The target is a GYD family protein.

Target sequence: MKYICLMKFRKKPTREMISQNLEWIEKDKKMGVKIDAIYWTLGRYDAVVIFDAPDEKTAMRMGLERAENLSAETMVAIPAEEARRLVE

Starting nanobody, with both chains numbered sequentially: QVQLVESGGGLVQAGGSLRLSCAASGSTSSIKLMGWYRQAPGKQRDFLAVIDRDGSANYADSVKGRFTISRDNAKNTAYLQMNSLKVEDTAVYYCAADDGSDSIGWYWGQGTQVTVSS

Computed backbone of the complex, before any changes:
Amino acid sequence: MKYICLMKFRKKPTREMISQNLEWIEKDKKMGVKIDAIYWTLGRYDAVVIFDAPDEKTAMRMGLERAENLSAETMVAIPAEEARRLVE
Amino acid sequence: QVQLVESGGGLVQAGGSLRLSCAASGSTSSIKLMGWYRQAPGKQRDFLAVIDRDGSANYADSVKGRFTISRDNAKNTAYLQMNSLKVEDTAVYYCAADDGSDSIGWYWGQGTQVTVSS
Repeated sequence: MKYICLMKFRKKPTREMISQNLEWIEKDKKMGVKIDAIYWTLGRYDAVVIFDAPDEKTAMRMGLERAENLSAETMVAIPAEEARRLVE
Repeated sequence: QVQLVESGGGLVQAGGSLRLSCAASGSTSSIKLMGWYRQAPGKQRDFLAVIDRDGSANYADSVKGRFTISRDNAKNTAYLQMNSLKVEDTAVYYCAADDGSDSIGWYWGQGTQVTVSS
């Protein structure tokens, strides 16, 4: 299932926070997460991540692991072609 | 820099078994994870299984007990043993590899067709 996550930093990122996140990414991959894109962004949000996860519990765990340092809005996403078939 | 080639796909009767192989070439010493995904017509690509260098594996719930992932680190090859195949297992099966050097650095094979007939 595809997810899109919009993130804000709760505090200024440090070297230690970056290293911890790399370790979490390795753990996520072992749980079947595939990250398609990561961008640090200007404006209302600080980063966006596009990823696949096996289920919603895995996607939720990713947010909970990071909650001390990041606030996250995670959205379930469906490709536009697939979504159009739902309204035929 | 890493190329993945799947083999072992084909036509099989429901209830049957099939073993897929994925050979990696190129900069293979950097590969940490190898895994399998599948995509049925009109559906998104689905996770099946992933295996670390130490043999630790994780499976999608839909295939636990039926599918087994393994790897031979010396040959840089991952395997997917598929038992008790069902018609709904019909899909293109993709091998994937991650070298751990980049959060987005997944390599993909071209895919191999598996067709399960009733």

Every structure and change in binding described here is a computational prediction, not an experimental observation.

## Trial 1

We begin with Asp52Tyr and Trp106Ile in the nanobody, and the pair is predicted to weaken binding. Asp52, in CDR2, forms a salt bridge with target Lys30, while Trp106, in CDR3, lies against target Lys29 and Lys34. The mutations remove both a charge and a broad ring, and the variant cannot be placed reliably. Either loss could be responsible.

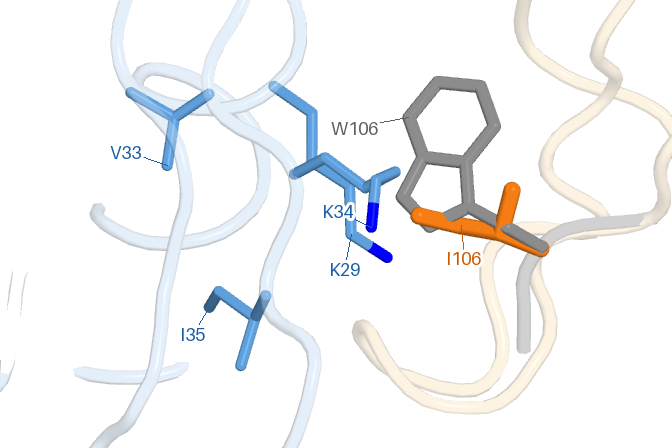
Trp106Ile overlaid on the earlier pose near target Lys29 and Lys34, with the old side chain gray, the new one orange and the target blue. Dashes in these pictures mark polar contacts in a single prediction; the text follows the consensus of the predictions, so the two can differ.

## Trial 2

With Leu33Ile, Asp98Glu and Asp102Leu, the nanobody is predicted to bind worse. Leu33, in CDR1, touches target Lys29 and Lys30. In CDR3, Asp98 pairs with the charge of that Lys29, and Asp102 makes a backbone hydrogen bond to it. All three mutations thus surround one lysine, but the new pose is too uncertain to tell us which matters.

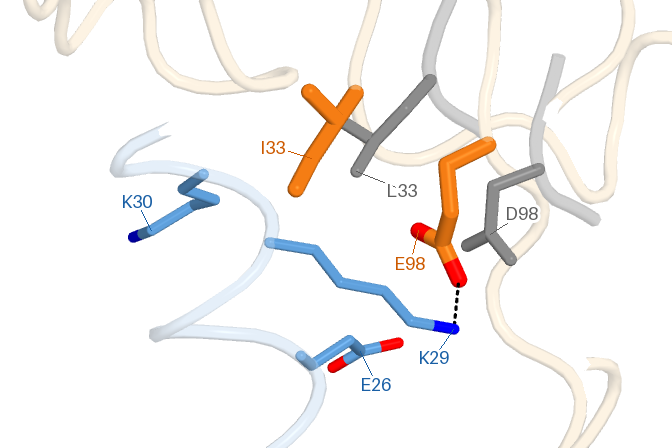
Leu33Ile and Asp98Glu beside target Glu26, Lys29 and Lys30.

## Trial 3

Asp102Ala, on its own, is predicted to weaken binding. Alanine could in principle keep the backbone hydrogen bond to target Lys29, yet no dependable pose emerges. Perhaps the aspartate helps shape the loop, or its charge suits the nearby lysine.

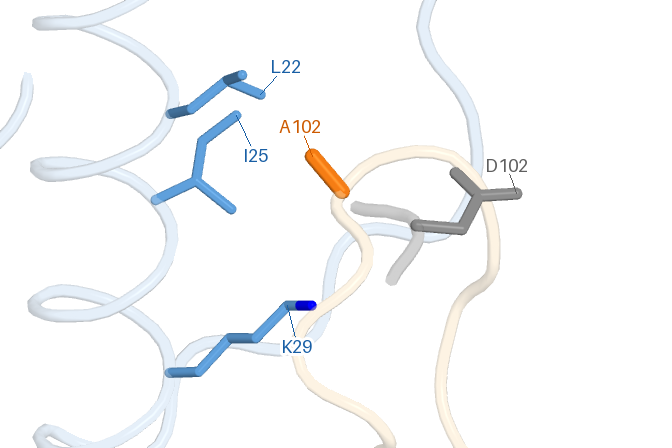
Asp102Ala overlaid on the earlier pose, with target Leu22, Ile25 and Lys29.

## Trial 4

Next come Gly100Tyr and Trp106Val, which together are predicted to weaken binding. Gly100 has no lasting contact with the target, though glycine may give CDR3 useful flexibility. Valine offers target Lys29 and Lys34 much less surface than tryptophan does. With the placement unclear, both explanations remain open.

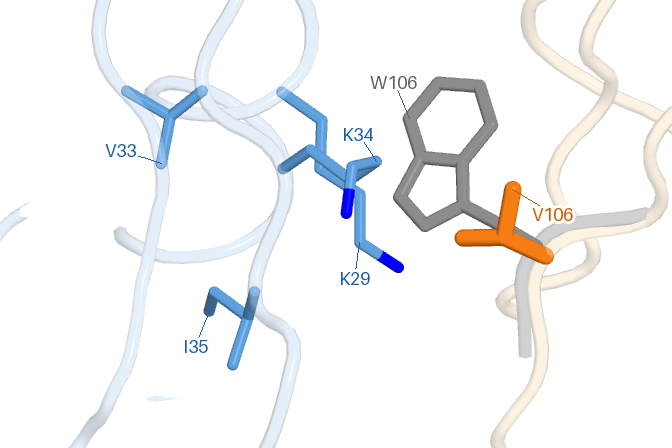
Trp106Val overlaid on the earlier pose, near target Lys29 and Lys34.

## Trial 5

Ser56Gly, Ser103Asn and Ile104Thr leave predicted binding about the same. Position 56 makes no regular contact either way, and Asn103 touches target Ile25 as serine did. Ile104 rests on a target strand at Ile35, Ala37 and Ile38; threonine keeps Ile35 and Ala37 and trades Ile38 for Asp36. The combination is tolerated, but the starting sequence remains our working design.

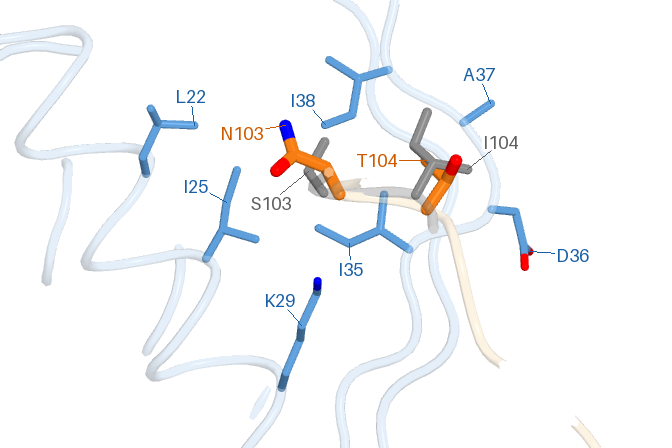
Ile104Thr and Ser103Asn near target Ile25 and Ile35 through Ile38.

## Trial 6

A variant carrying Leu33Phe and Asp102Trp is predicted to bind worse. Both original residues contact target Lys29, and both give way to larger aromatic side chains. Crowding is conceivable, as is a cost from losing the aspartate, but there is no trustworthy pose to check.

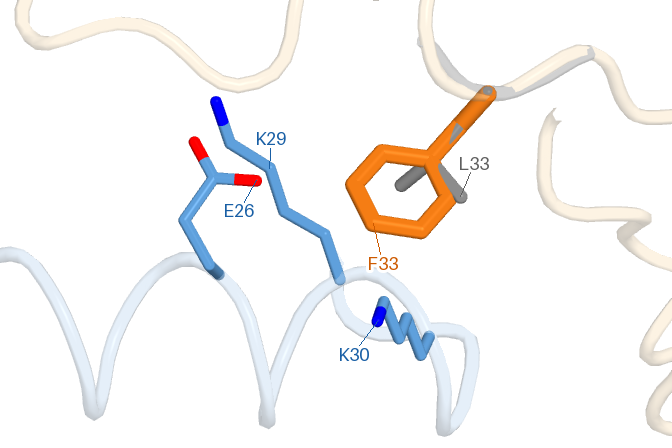
Leu33Phe overlaid on the earlier pose, with target Glu26, Lys29 and Lys30.

## Trial 7

Asp52Arg with Gly100Pro is predicted to weaken binding, and the model does not settle on an arrangement. Arginine puts a positive charge where aspartate paired with target Lys30, so repulsion is plausible. However, proline also restricts the CDR3 backbone, and we cannot separate the effects.

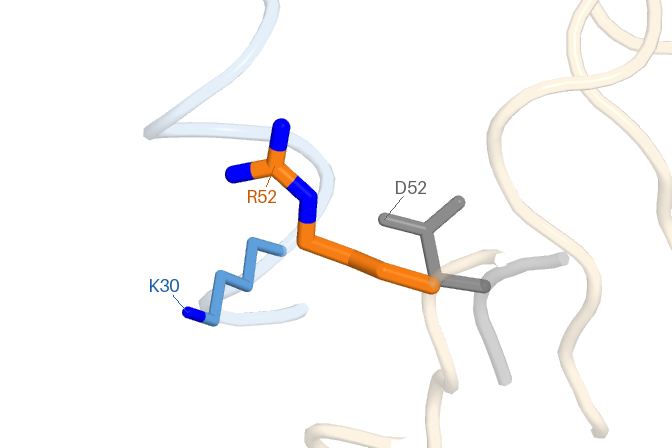
Asp52Arg beside target Lys30.

## Trial 8

Now take Asp98Ser, Ile104Leu and Trp106Phe: this variant is predicted to bind worse. Serine cannot keep the salt bridge to target Lys29, leucine reshapes the side chain facing target Ile35, and phenylalanine offers the lysines a smaller ring. These modest changes may add up, although the resulting contacts are unresolved.

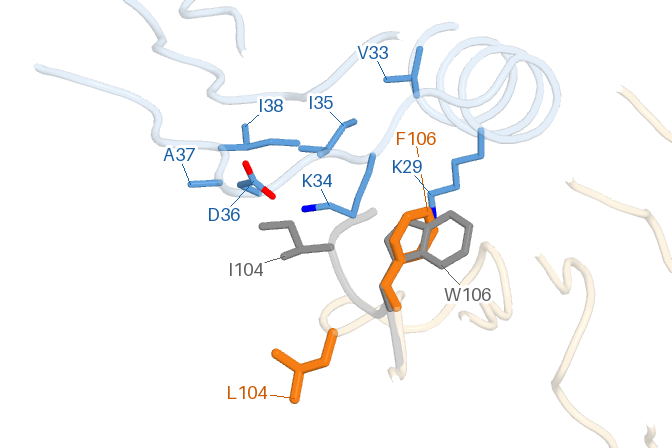
Ile104Leu and Trp106Phe overlaid on the earlier pose, with target Lys29 and Val33 through Ile38.

## Trial 9

Combining Leu33Arg, Asp102Ser and Ile104Leu is predicted to weaken binding. The nanobody gains a positive charge beside target Lys29 and Lys30 and loses a negative one nearby. That looks electrostatically unfavorable, but the docking is uncertain, and the leucine at 104 may contribute too.

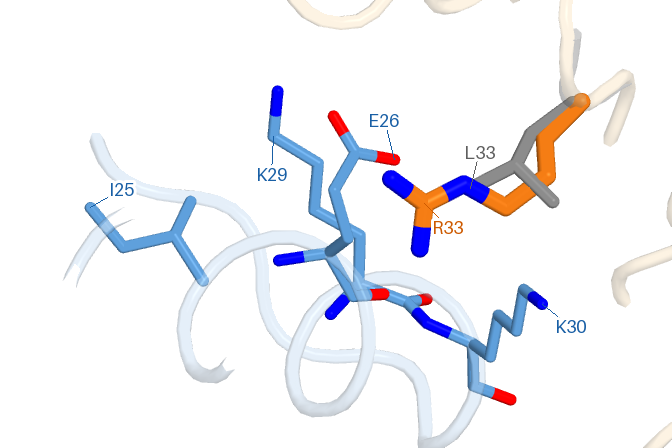
Leu33Arg overlaid on the earlier pose, with target Ile25, Glu26, Lys29 and Lys30.

## Trial 10

The single mutation Trp106Glu is predicted to weaken binding. You might expect glutamate to suit target Lys29 and Lys34, yet no convincing complex forms. Remember that a lysine's charge sits at the end of a hydrocarbon chain. The tryptophan probably matters because it covers those chains, which glutamate does poorly.

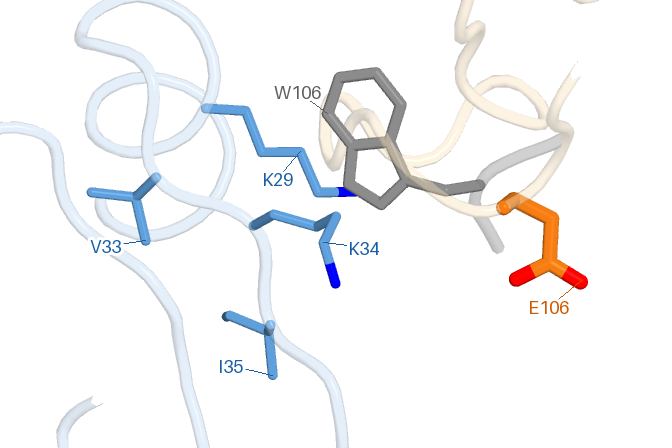
Trp106Glu overlaid on the earlier pose, near target Lys29 and Lys34.

## Trial 11

With Ser103Asn alone, the nanobody is predicted to bind worse. Serine touches target Ile25, whereas the asparagine variant has no well-defined position. The same mutation was tolerated in trial 5, so its effect seems to depend on the accompanying changes. The contacts do not tell us why.

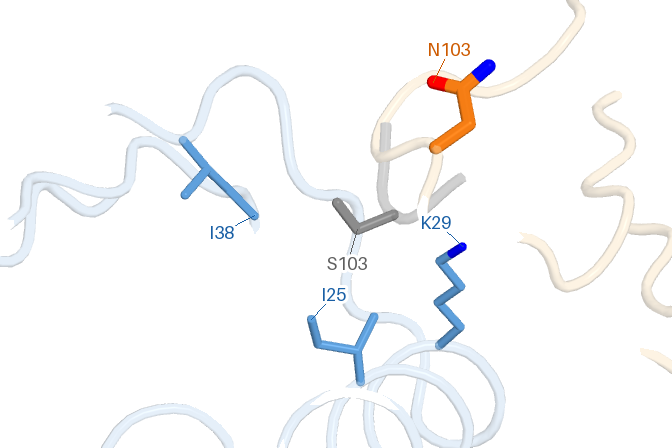
Ser103Asn overlaid on the earlier pose, with target Ile25, Lys29 and Ile38.

## Trial 12

Leu33Gln is predicted to weaken binding. A polar amide replaces the hydrophobic side chain against target Lys29 and Lys30, and the pose becomes unreliable. Since the variants with isoleucine, phenylalanine and arginine here also lost ground, albeit alongside other mutations, leucine's shape may matter as well as its hydrophobicity.

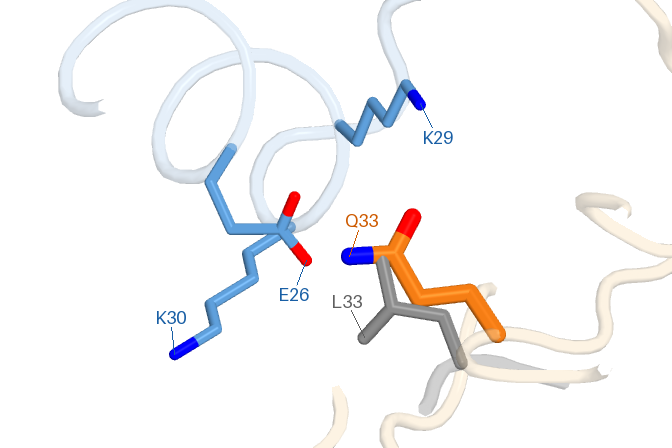
Leu33Gln beside target Glu26, Lys29 and Lys30.

## Trial 13

Thr28Ile, Ala57Pro and Gly105Tyr together are predicted to strengthen binding greatly. Positions 28 and 57 have no persistent target contact before or after. Neither did Gly105, but Tyr105 lies against target Ile35 and makes a backbone hydrogen bond to target Lys29.

Other nanobody residues join in: Ile104 reaches target Ile25 and forms its own backbone bond to Lys29, while framework Tyr37 meets target Lys34. The tyrosine at 105 is the likeliest cause, adding hydrophobic surface and perhaps steadying the loop, but it is not isolated here. All three mutations enter the working design.

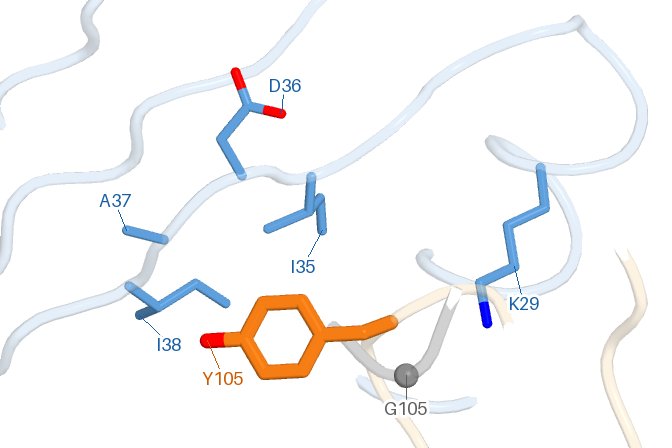
Gly105Tyr with target Lys29 and Ile35 through Ile38.

## Trial 14

On this new background, Ser56Asp is predicted to strengthen binding. The CDR2 serine had no regular partner; aspartate touches target Lys30 and forms a salt bridge with it. Nanobody Asp52 also settles against that lysine, although Ile104 loses touch with target Ile25. Extra negative charge beside Lys30 is a natural explanation, and we carry Asp56 forward.

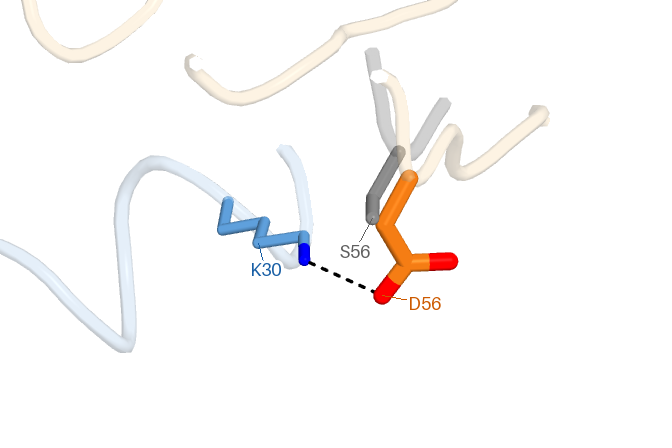
Ser56Asp beside target Lys30.

## Trial 15

Ser103Ile is predicted to weaken binding. In the working design, Ser103 makes a backbone hydrogen bond to target Lys29. Isoleucine gives that up and nestles among target Leu22, Ile25, Ile35 and Ile38, which sounds attractive.

But the rest of the interface shifts. Although some new contacts appear, nanobody Tyr37 loses its hold on target Gly32 and Lys34, and Asp52 no longer rests against target Lys30. Apparently the local hydrophobic gain does not pay for the rearrangement.

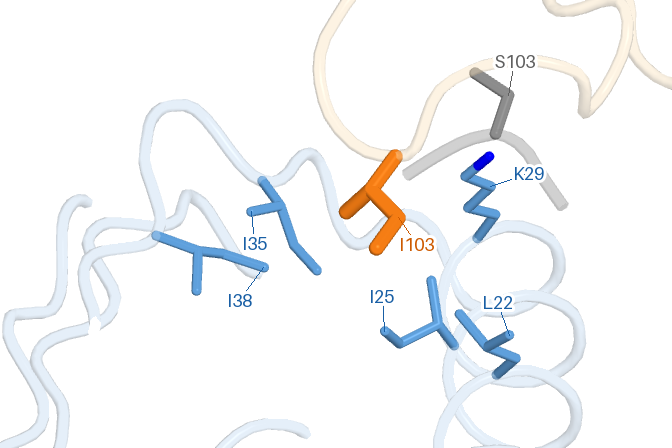
Ser103Ile with target Leu22, Ile25, Lys29, Ile35 and Ile38.

## Trial 16

With Ile104Asp, the nanobody is predicted to bind far worse. By now, Ile104 sits against target Leu22, Ile35 and Ile38, and with aspartate there the model finds no credible placement. Burying a charge in this hydrophobic patch is probably costly. Recall that threonine, polar but uncharged and branched like isoleucine, was tolerated in trial 5.

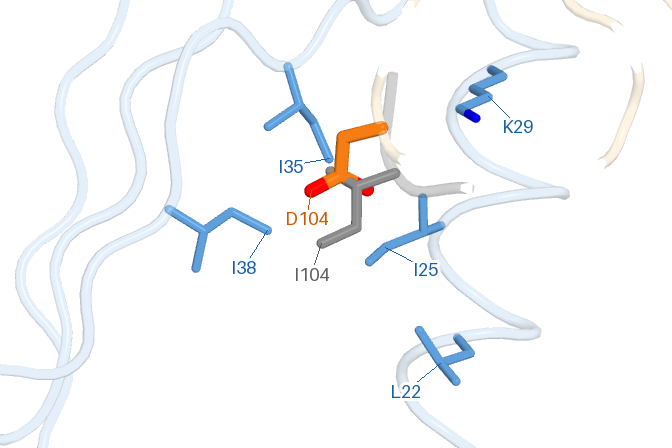
Ile104Asp near target Leu22, Ile25, Ile35 and Ile38.

## Trial 17

Asn58Glu and Tyr105Trp are predicted to weaken binding sharply. Asn58, in CDR2, hydrogen-bonds to the backbone of target Lys30, and glutamate lacks its amide donor. Tryptophan, meanwhile, may be too bulky for the place tyrosine occupies by target Ile35. The pose is indeterminate, so neither mutation can be singled out.

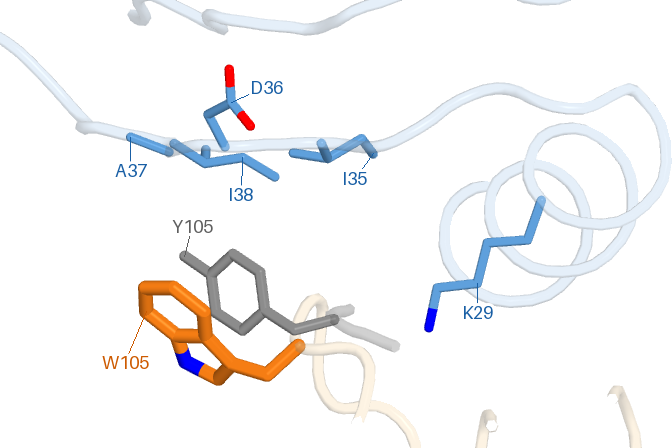
Tyr105Trp with target Lys29 and Ile35 through Ile38.

## Trial 18

The variant with Tyr105Gly and Trp106Tyr is predicted to bind much worse. Back at glycine, position 105 loses its contacts with target Lys29 and Ile35. Tyr106 still touches target Lys29 and Lys34, but lacks the hydrogen bond that tryptophan makes to the target's Val33 backbone in the working design.

Nanobody Tyr37 also lets go of target Gly32 and Lys34, and the salt bridge from Asp56 disappears. This suggests that the two CDR3 aromatics support the wider interface, though their shares are unknown.

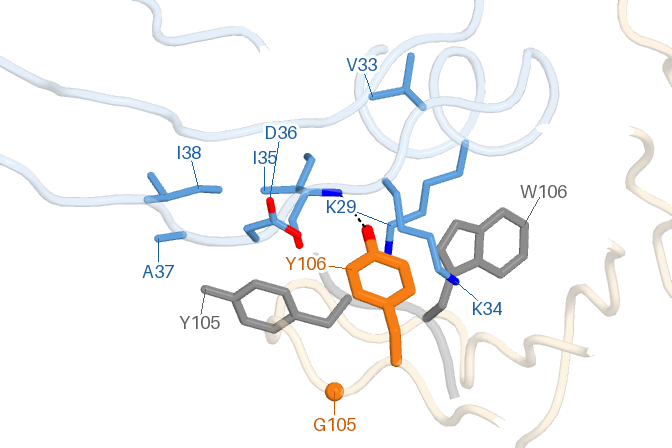
Trp106Tyr and Tyr105Gly with target Lys29 and Val33 through Ile38.

## Trial 19

Val50Ala with Ile104Val is predicted to strengthen binding. Ala50, in CDR2, keeps valine's contact with target Lys30. Val104 retains target Ile35, exchanges Leu22 and Ile38 for Ile25, and makes a backbone hydrogen bond to Lys29.

Elsewhere, nanobody Asp56 and Asn58 gain contacts with target Lys30, and framework Phe47 leaves target Pro54 and meets Met31. The smaller side chains may let the nanobody seat more snugly around the target helix. Neither can be credited alone, and both join the working design.

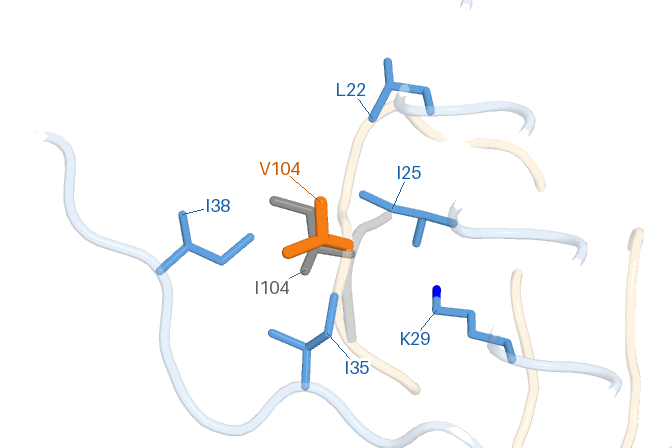
Ile104Val with target Leu22, Ile25, Lys29, Ile35 and Ile38.

## What this target wants

That last variant is the best overall, carrying Thr28Ile, Val50Ala, Ser56Asp, Ala57Pro, Ile104Val and Gly105Tyr. It is predicted to bind far better than the starting nanobody, with a confidently modelled interface.

Final sequence: QVQLVESGGGLVQAGGSLRLSCAASGSISSIKLMGWYRQAPGKQRDFLAAIDRDGDPNYADSVKGRFTISRDNAKNTAYLQMNSLKVEDTAVYYCAADDGSDSVYWYWGQGTQVTVSS

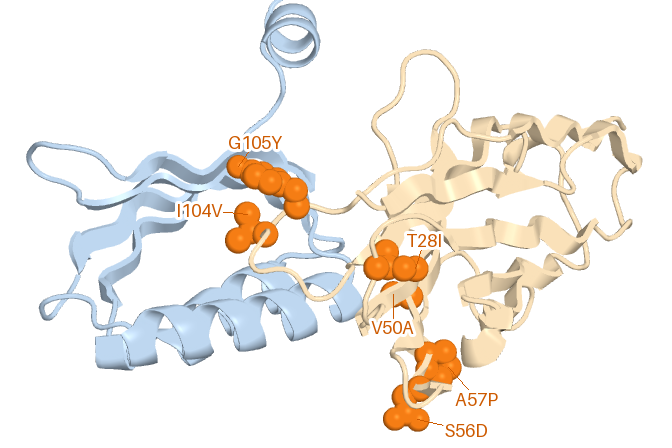
The whole final complex, with the target pale blue, the nanobody pale orange and side chains that differ from the start as orange spheres.

The predictions favor a binder that surrounds target Lys29 and Lys30, satisfying both their charges and their hydrocarbon chains. Nanobody Asp98 and Asp52 supply the salt bridges, while Leu33 and Trp106 supply nonpolar cover. Asn58 and Asp56 hydrogen-bond with Lys30, with Asp56 making a backbone bond in the final model in place of its earlier salt bridge. At the edges, nanobody Lys32 pairs with target Glu26, and Tyr37, Trp106 and Trp108 meet target Lys34.

For the hydrophobic patch around target Ile25 and Ile35, the predictions favor a compact, branched, uncharged residue at nanobody position 104, with tyrosine at 105. They also favor keeping Ser103 and Asp102, and accept a small residue at 50.

They argue against a negative charge at 104, a larger side chain at 103, and replacing Leu33 or Trp106. Positive charge facing Lys29 and Lys30 also looks unfavorable, although it appears only in combined mutations. Above all, placement seems to decide the value of a charge: an added acid is predicted to help at 56, beside Lys30, and to hurt at 104 and 106, where it replaces hydrophobic contact.